Designing a minibinder against a phasin family protein

Our target is a phasin family protein from unclassified Gammaproteobacteria.

Target sequence: MHTNMGRMVGVDGSGSNASETTMSDRTFDPNTMIAAARESFAPLLKAQQEGFKAVERLARLQYAFAGDVLETGLARVHAAFHATSPAELLNQQTELTTQFVEKVRARAEEFASFTTEVQSKITQLGSEIAAKAVPTKKAA

Starting binder sequence: SAEEEIKQALKDADTGDPRIAALHSIFSDAAKQVEGEYKAGKISKKESDLLLSFLAIIFRILSARISSLRNN

Computed backbone of the complex, before any changes:
Amino acid sequence: MHTNMGRMVGVDGSGSNASETTMSDRTFDPNTMIAAARESFAPLLKAQQEGFKAVERLARLQYAFAGDVLETGLARVHAAFHATSPAELLNQQTELTTQFVEKVRARAEEFASFTTEVQSKITQLGSEIAAKAVPTKKAA
Amino acid sequence: SAEEEIKQALKDADTGDPRIAALHSIFSDAAKQVEGEYKAGKISKKESDLLLSFLAIIFRILSARISSLRNN
Repeated sequence: MHTNMGRMVGVDGSGSNASETTMSDRTFDPNTMIAAARESFAPLLKAQQEGFKAVERLARLQYAFAGDVLETGLARVHAAFHATSPAELLNQQTELTTQFVEKVRARAEEFASFTTEVQSKITQLGSEIAAKAVPTKKAA
Repeated sequence: SAEEEIKQALKDADTGDPRIAALHSIFSDAAKQVEGEYKAGKISKKESDLLLSFLAIIFRILSARISSLRNN
């Protein structure tokens, strides 16, 4: 059983039709073209990275607060089983609510800071994209 | 408004589920206290709105997660 897969492609297809516009030899430099591509996509890659960071931070905030809620819920149940009077139960529930509101305040401030940072980064990325935008050749 | 957001979130909850009913109780009491602090002048309208909006967002997320665990 013989398989001759040694077919040699001896065609060095230099020059695509893209070379018809030889106004500058620099258009054929692969390193220059790679650098230009990186510059064109850099703001988009940065936007993707910032989006992932934002999602991660939001998820961490959500899970931290879910823990606060669970802790408060367990404490309220515990107080309900151990209170010796309706007045004692009400006082304990009110105190637990006050403690929970303090945790809510801390988390809400984190959320407000997160929102401000996201808005600022969106504005910054939008400015970077606009600054890199080359005006279309004016036919006017 | 923030007050309407938290009230609507609490109204929409399936309190037939004991876990959601417990969540509802915690968040309802917290919202009442935030509103009370605002009416007493202890916090600004802006602070009250921030706290109530945050409560509404998180309540809906946690409530939806509990509902998905019950999923039929």

None of these binders has been made or tested, so every structure and every effect on binding is a prediction.

We begin by changing the binder's Asp29 to His, in its second helix, and the variant scores below the starting design. Aspartate forms a salt bridge with the target's Arg76 and rests against its Thr97, while histidine only grazes them. Histidine has no negative charge to offer the arginine, so the lost pairing is the likely cost. The starting design remains the running best.

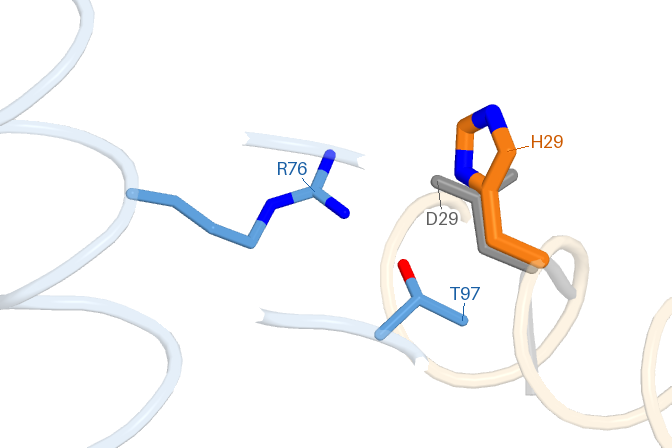
Binder Asp29 to His, with the old side chain in gray, the new one in orange, and target Arg76 and Thr97 in blue. Only one of the repeated predictions is pictured each time, with dashes for its possible hydrogen bonds; the text counts only contacts that most of the models share.

On the same helix we take Phe27 to Trp, and predicted affinity is about the same. Either ring lies against the target's Phe65, Val69 and Phe100. Elsewhere, binder Val34 picks up target Val101 and binder Phe54 picks up target Val104, while binder Leu62 loses target Val69. This hydrophobic patch seems to accept a larger ring without rewarding it, and we keep Phe27.

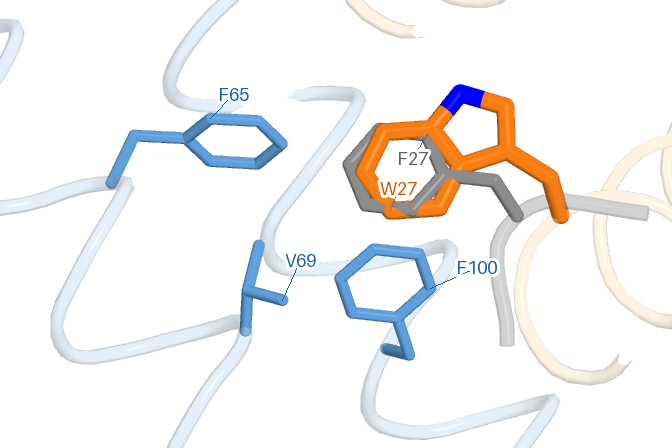
Binder Phe27 to Trp, beside target Phe65, Val69 and Phe100.

Now to the binder's third helix, where Ile61 to Ser ranks about level with the running best. Isoleucine leans on the target's Gln62, and the small, polar serine hardly reaches it. That contact apparently contributes little, and the substitution is not carried forward.

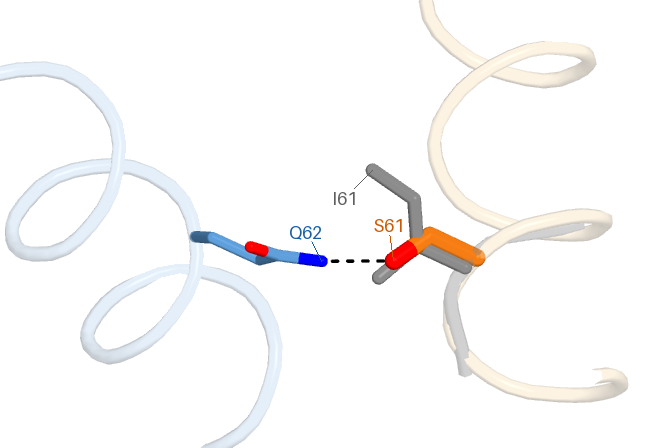
Binder Ile61 to Ser, with target Gln62.

One turn along, the binder's Arg65 to Met has an essentially neutral predicted effect. Arginine only brushes the target's Gln62, and methionine finds no lasting partner, although binder Phe54 gains a contact with target Val104. We seem to be at the edge of the interface, and Arg65 stays.

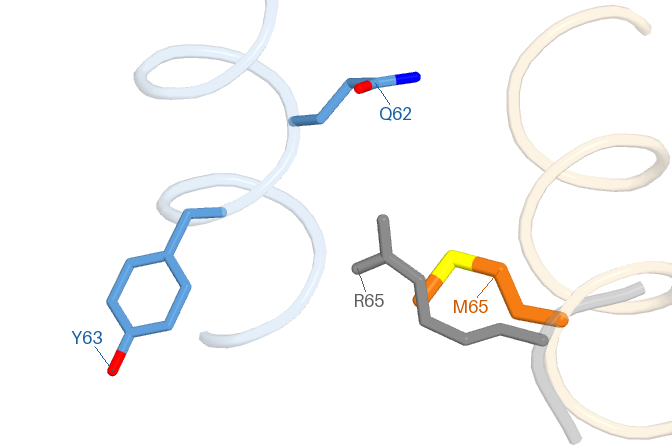
Binder Arg65 to Met, near target Gln62 and Tyr63.

Back in the second helix, Ile26 to Leu scores much like the running best. Both isomers sit against the target's Thr72, Arg76 and Phe100, and the only loss is between binder Gln33 and target Thr97. Hydrophobic bulk may matter more here than where the side chain branches. We stay with isoleucine.

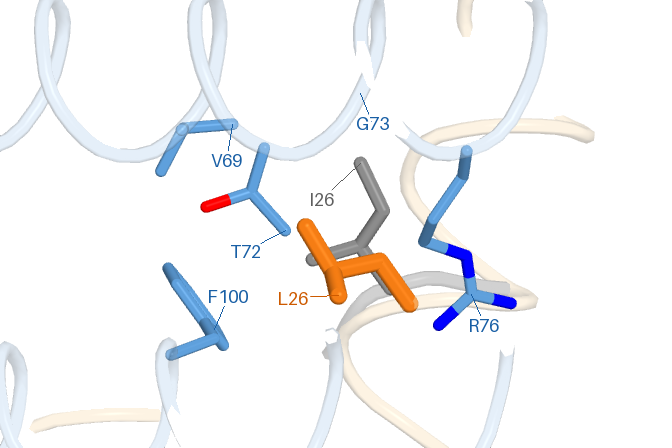
Binder Ile26 to Leu, among target Val69, Thr72, Gly73, Arg76 and Phe100.

When we change Leu51 to Phe in the third helix, predicted affinity decreases. Leucine contacts the target's Val104 and Arg105. Phenylalanine keeps the arginine but trades Val104 for Ala108, a turn further along the target helix. The rigid ring probably fits less well into the space that leucine fills, so Leu51 remains.

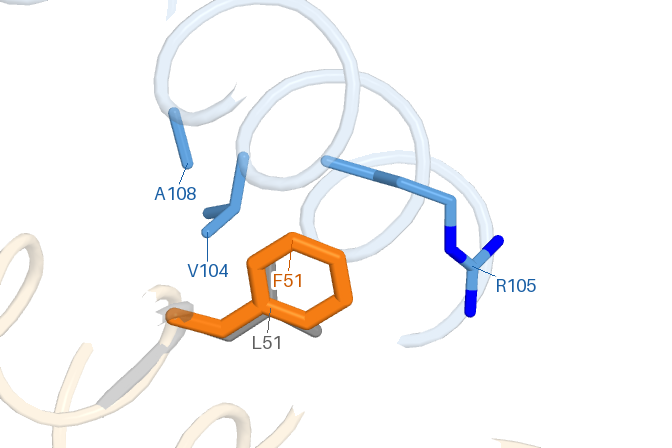
Binder Leu51 to Phe, facing target Val104, Arg105 and Ala108.

Further along that helix we change the binder's Leu62 to Phe, and predicted affinity increases. Leucine covers the target's Ala66 and Val69, and phenylalanine holds these while also reaching the target's Phe65. Contacts appear too between binder Val34 and target Val101, and between binder Phe54 and target Val104. Those also arose with Phe27 to Trp, without a net gain, which points to the new ring as the likelier cause. The small alanine plausibly leaves room for it to settle beside an aromatic partner. This variant becomes the running best.

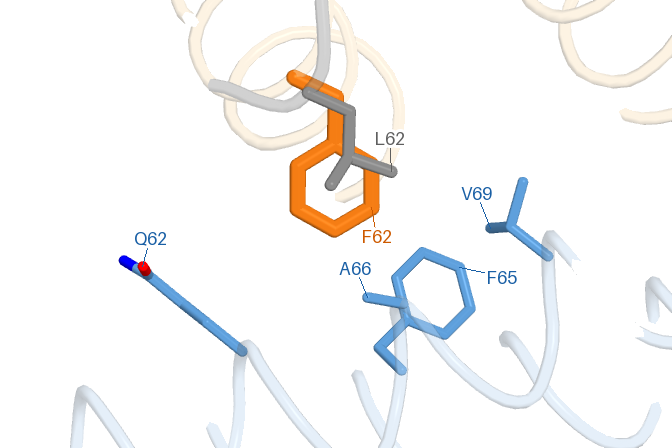
Binder Leu62 to Phe, with target Gln62, Phe65, Ala66 and Val69.

At the same position, Phe62 to Trp scores above the new running best. Tryptophan retains the target's Phe65, Ala66 and Val69, and it both lies against and hydrogen bonds to the target's Gln62. Its indole offers a broader face and an NH donor that phenylalanine lacks, which may suit a hydrophobic patch with a polar rim. Other shifts could contribute: binder Phe54 gains target Leu61 and binder Ile57 gains target Phe111, though binder Phe27 loses target Phe100. We carry Trp62 forward in the running best.

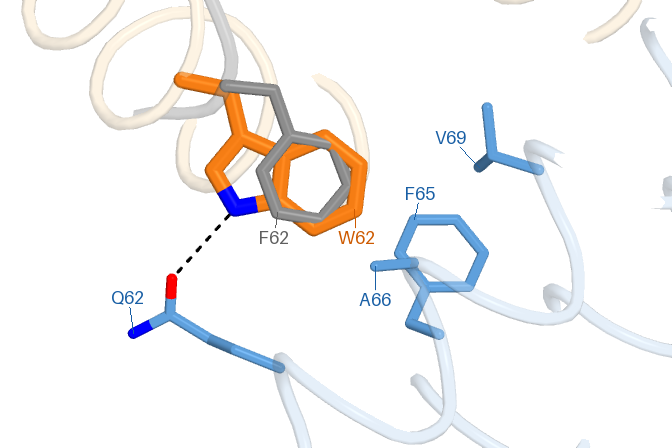
Binder Phe62 to Trp, with target Gln62, Phe65, Ala66 and Val69.

Next comes Ile57 to Leu, also in the third helix, and the ranking hardly moves. Each side chain meets the target's Phe111, whose ring seems equally well served by either aliphatic shape. Ile57 is retained.

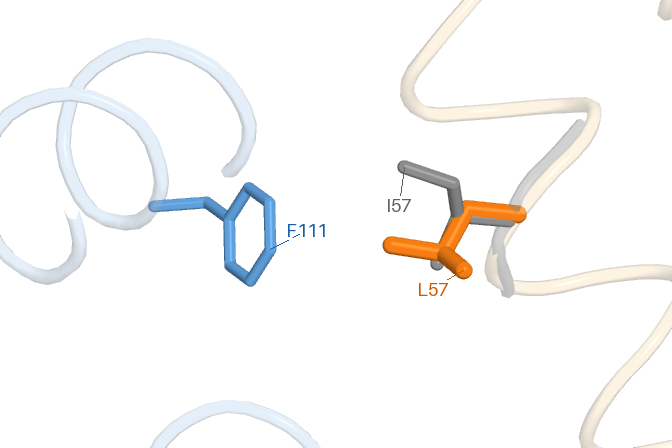
Binder Ile57 to Leu, next to target Phe111.

With Leu50 to Met, earlier in that helix, predicted affinity is essentially unchanged. In the running best, leucine touches the target's Ala108, and the longer, more flexible methionine extends to its Glu109 as well. So an added contact need not bring a better design, and we keep leucine.

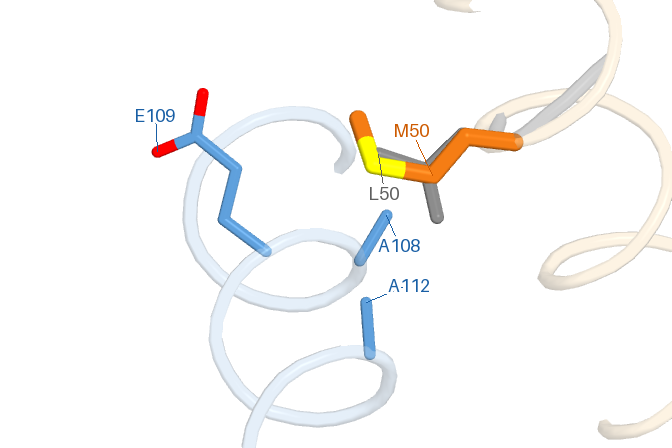
Binder Leu50 to Met, alongside target Ala108, Glu109 and Ala112.

In the second helix, Ser25 to Gln ranks on a par with the running best. Serine hydrogen bonds to the target's Arg76, whereas glutamine makes only a glancing contact. Compare this with the binder's Asp29: the charged partner of that arginine appears to matter more than the neutral one. Ser25 stays.

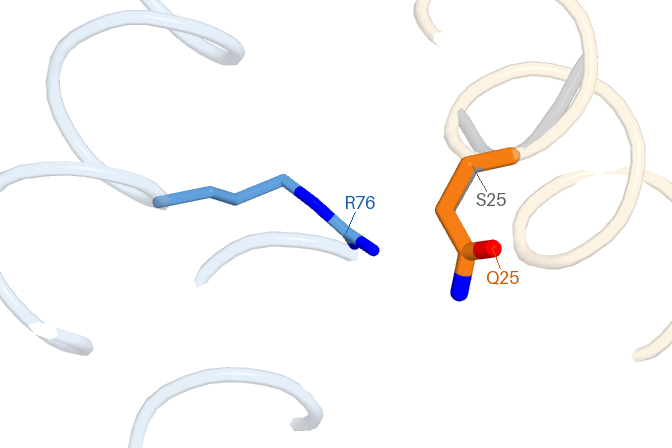
Binder Ser25 to Gln, with target Arg76.

We then change Ala30 to His on the same helix, and the predicted effect is strongly negative. Alanine's methyl group sits against the target's Phe100. With histidine, the binder cannot be placed reliably on the target, so we have no new contacts to read. A reasonable inference is that the helices approach too closely here to admit a ring. We keep Ala30.

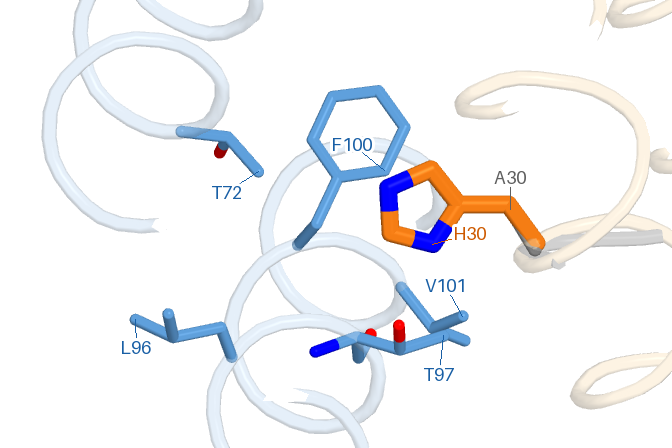
Binder Ala30 to His, laid onto the earlier design's pose, with target Thr72, Leu96, Thr97, Phe100 and Val101.

Returning to the third helix, Leu51 to Gln scores about the same as the running best. Glutamine preserves leucine's contacts with the target's Val104 and Arg105. Around it, binder Leu50 gains target Ala112, binder Phe54 loses target Val104, and binder Glu47 loses a salt bridge to target Arg105. Together with the phenylalanine variant, this suggests that size and shape count for more at position 51 than strict hydrophobicity. Leucine is kept.

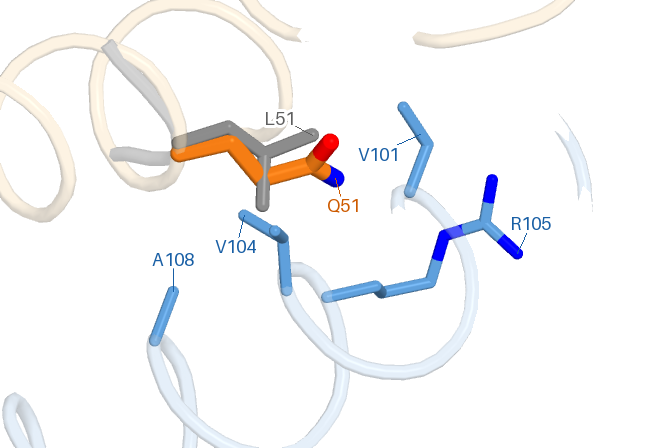
Binder Leu51 to Gln, facing target Val101, Val104, Arg105 and Ala108.

For Gln33 to Glu, in the second helix, the predicted effect is neutral. Both side chains lie along the target's Thr97, Thr98 and Val101, and both hydrogen bond to Thr98. Glutamate has nearly the same shape and can accept a bond from a hydroxyl, while its charge finds no salt bridge. The running best is unchanged.

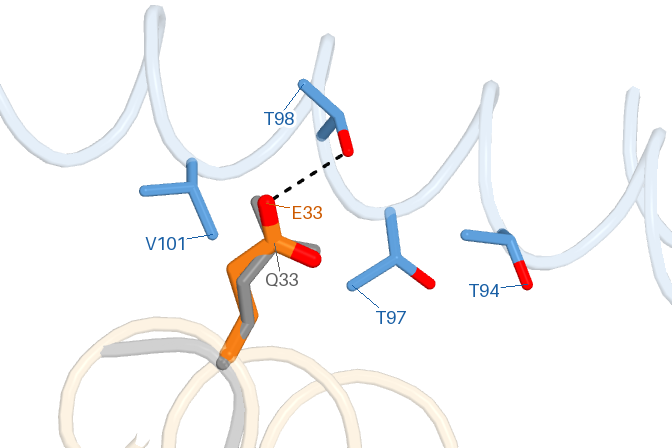
Binder Gln33 to Glu, with target Thr94, Thr97, Thr98 and Val101.

A turn back, Ala30 to Tyr ranks far lower than the running best. Where alanine tucks against the target's Phe100, the tyrosine variant gives no trustworthy arrangement of the complex. Histidine and tyrosine differ in chemistry but are both much larger than alanine, which strengthens the case for crowding. Alanine stays.

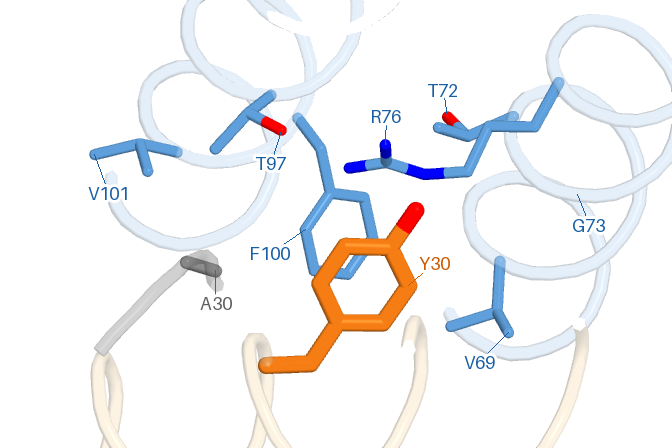
Binder Ala30 to Tyr, laid onto the earlier design's pose, with target Val69, Thr72, Gly73, Arg76, Thr97, Phe100 and Val101.

Changing the binder's Gln33 to Leu leaves predicted affinity about where it is. Leucine covers the same target residues, Thr97, Thr98 and Val101, but cannot make the hydrogen bond to Thr98. Either that bond is worth little or nonpolar contact makes up for it. The substitution is not adopted.

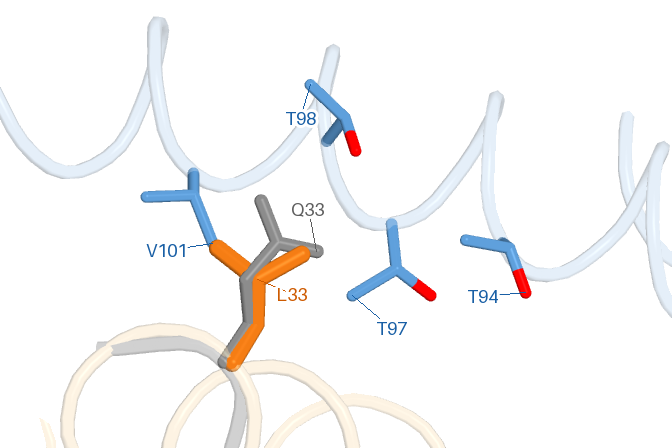
Binder Gln33 to Leu, with target Thr94, Thr97, Thr98 and Val101.

In the third helix, Leu55 to Ile scores roughly even with the running best. Both residues meet the target's Val104, and binder Phe27 regains its contact with target Phe100. Once again the two isomers look interchangeable, and we keep Leu55.

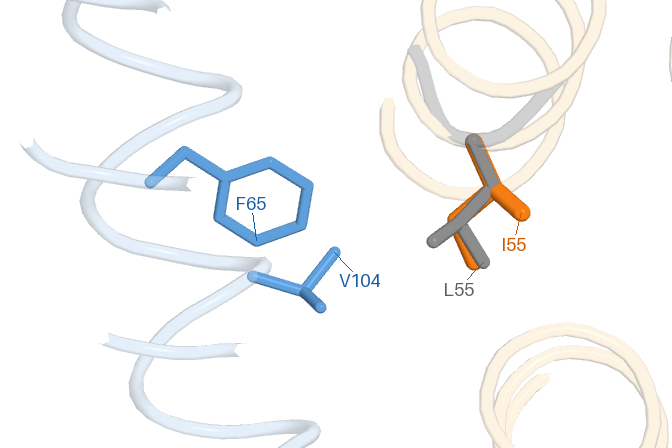
Binder Leu55 to Ile, near target Phe65 and Val104.

With Gln33 to Phe in the second helix, predicted affinity holds about steady. The ring rests on the target's Thr97, Thr98 and Val101 without glutamine's hydrogen bond, and binder Glu37 loses its salt bridge to target Arg105. Position 33 seems to have room that position 30 lacks, but filling it brings no net benefit, so glutamine remains.

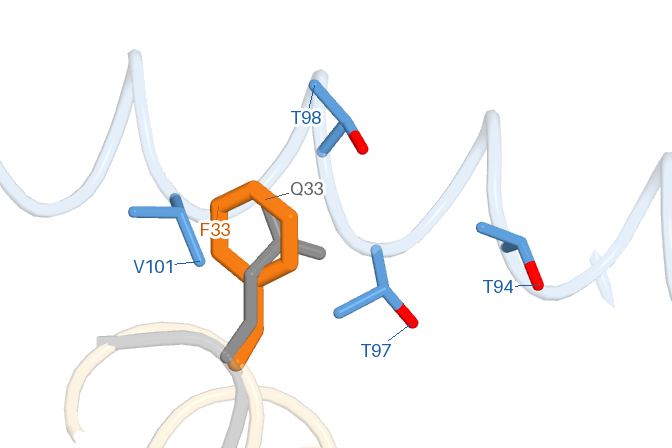
Binder Gln33 to Phe, with target Thr94, Thr97, Thr98 and Val101.

The best design overall therefore differs from the start by a single substitution, Leu62 to Trp, reached by way of phenylalanine. It ranks far higher than the starting design, and its interface is predicted with confidence.

Final binder sequence: SAEEEIKQALKDADTGDPRIAALHSIFSDAAKQVEGEYKAGKISKKESDLLLSFLAIIFRIWSARISSLRNN

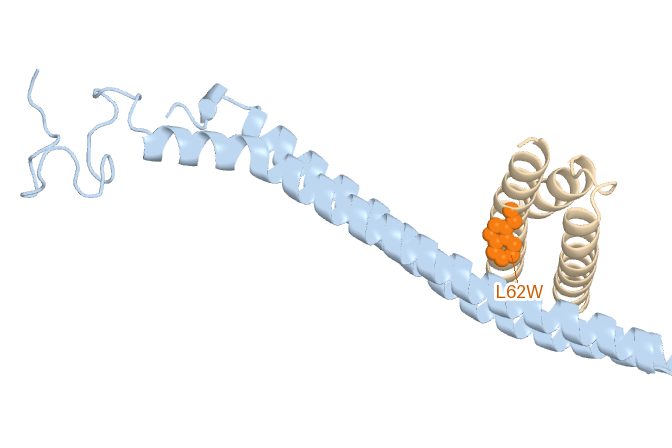
The whole final complex, with the target in pale blue, the binder in pale orange and the substituted side chain, binder Trp62, as orange spheres.

So what does this target want from a binder? The predictions favor two helices laid across its largely hydrophobic helical surface, with a large aromatic at binder position 62. Tryptophan does best among the residues tried there, covering the target's Phe65, Ala66 and Val69 and hydrogen bonding to its Gln62. Binder Phe27, Phe54 and Ile58 also gather around the target's Phe65, with Phe54 reaching across to target Val104, Ala108 and Phe111. Positions 54 and 58 are never varied, so their importance rests on the modelled contacts alone. Position 27 takes phenylalanine or tryptophan, and positions 26, 55 and 57 take leucine or isoleucine.

The predictions also favor a small residue, alanine, at binder position 30 against target Phe100, an aspartate at 29 to pair with target Arg76, and a medium-sized side chain at 51 against target Val104 and Arg105. Binder positions 25, 33, 50, 61 and 65 tolerate the substitutions tried, with no predicted gain. What they tell us to avoid is giving up the acid at 29, placing phenylalanine at 51 and, above all, putting a bulky ring at 30.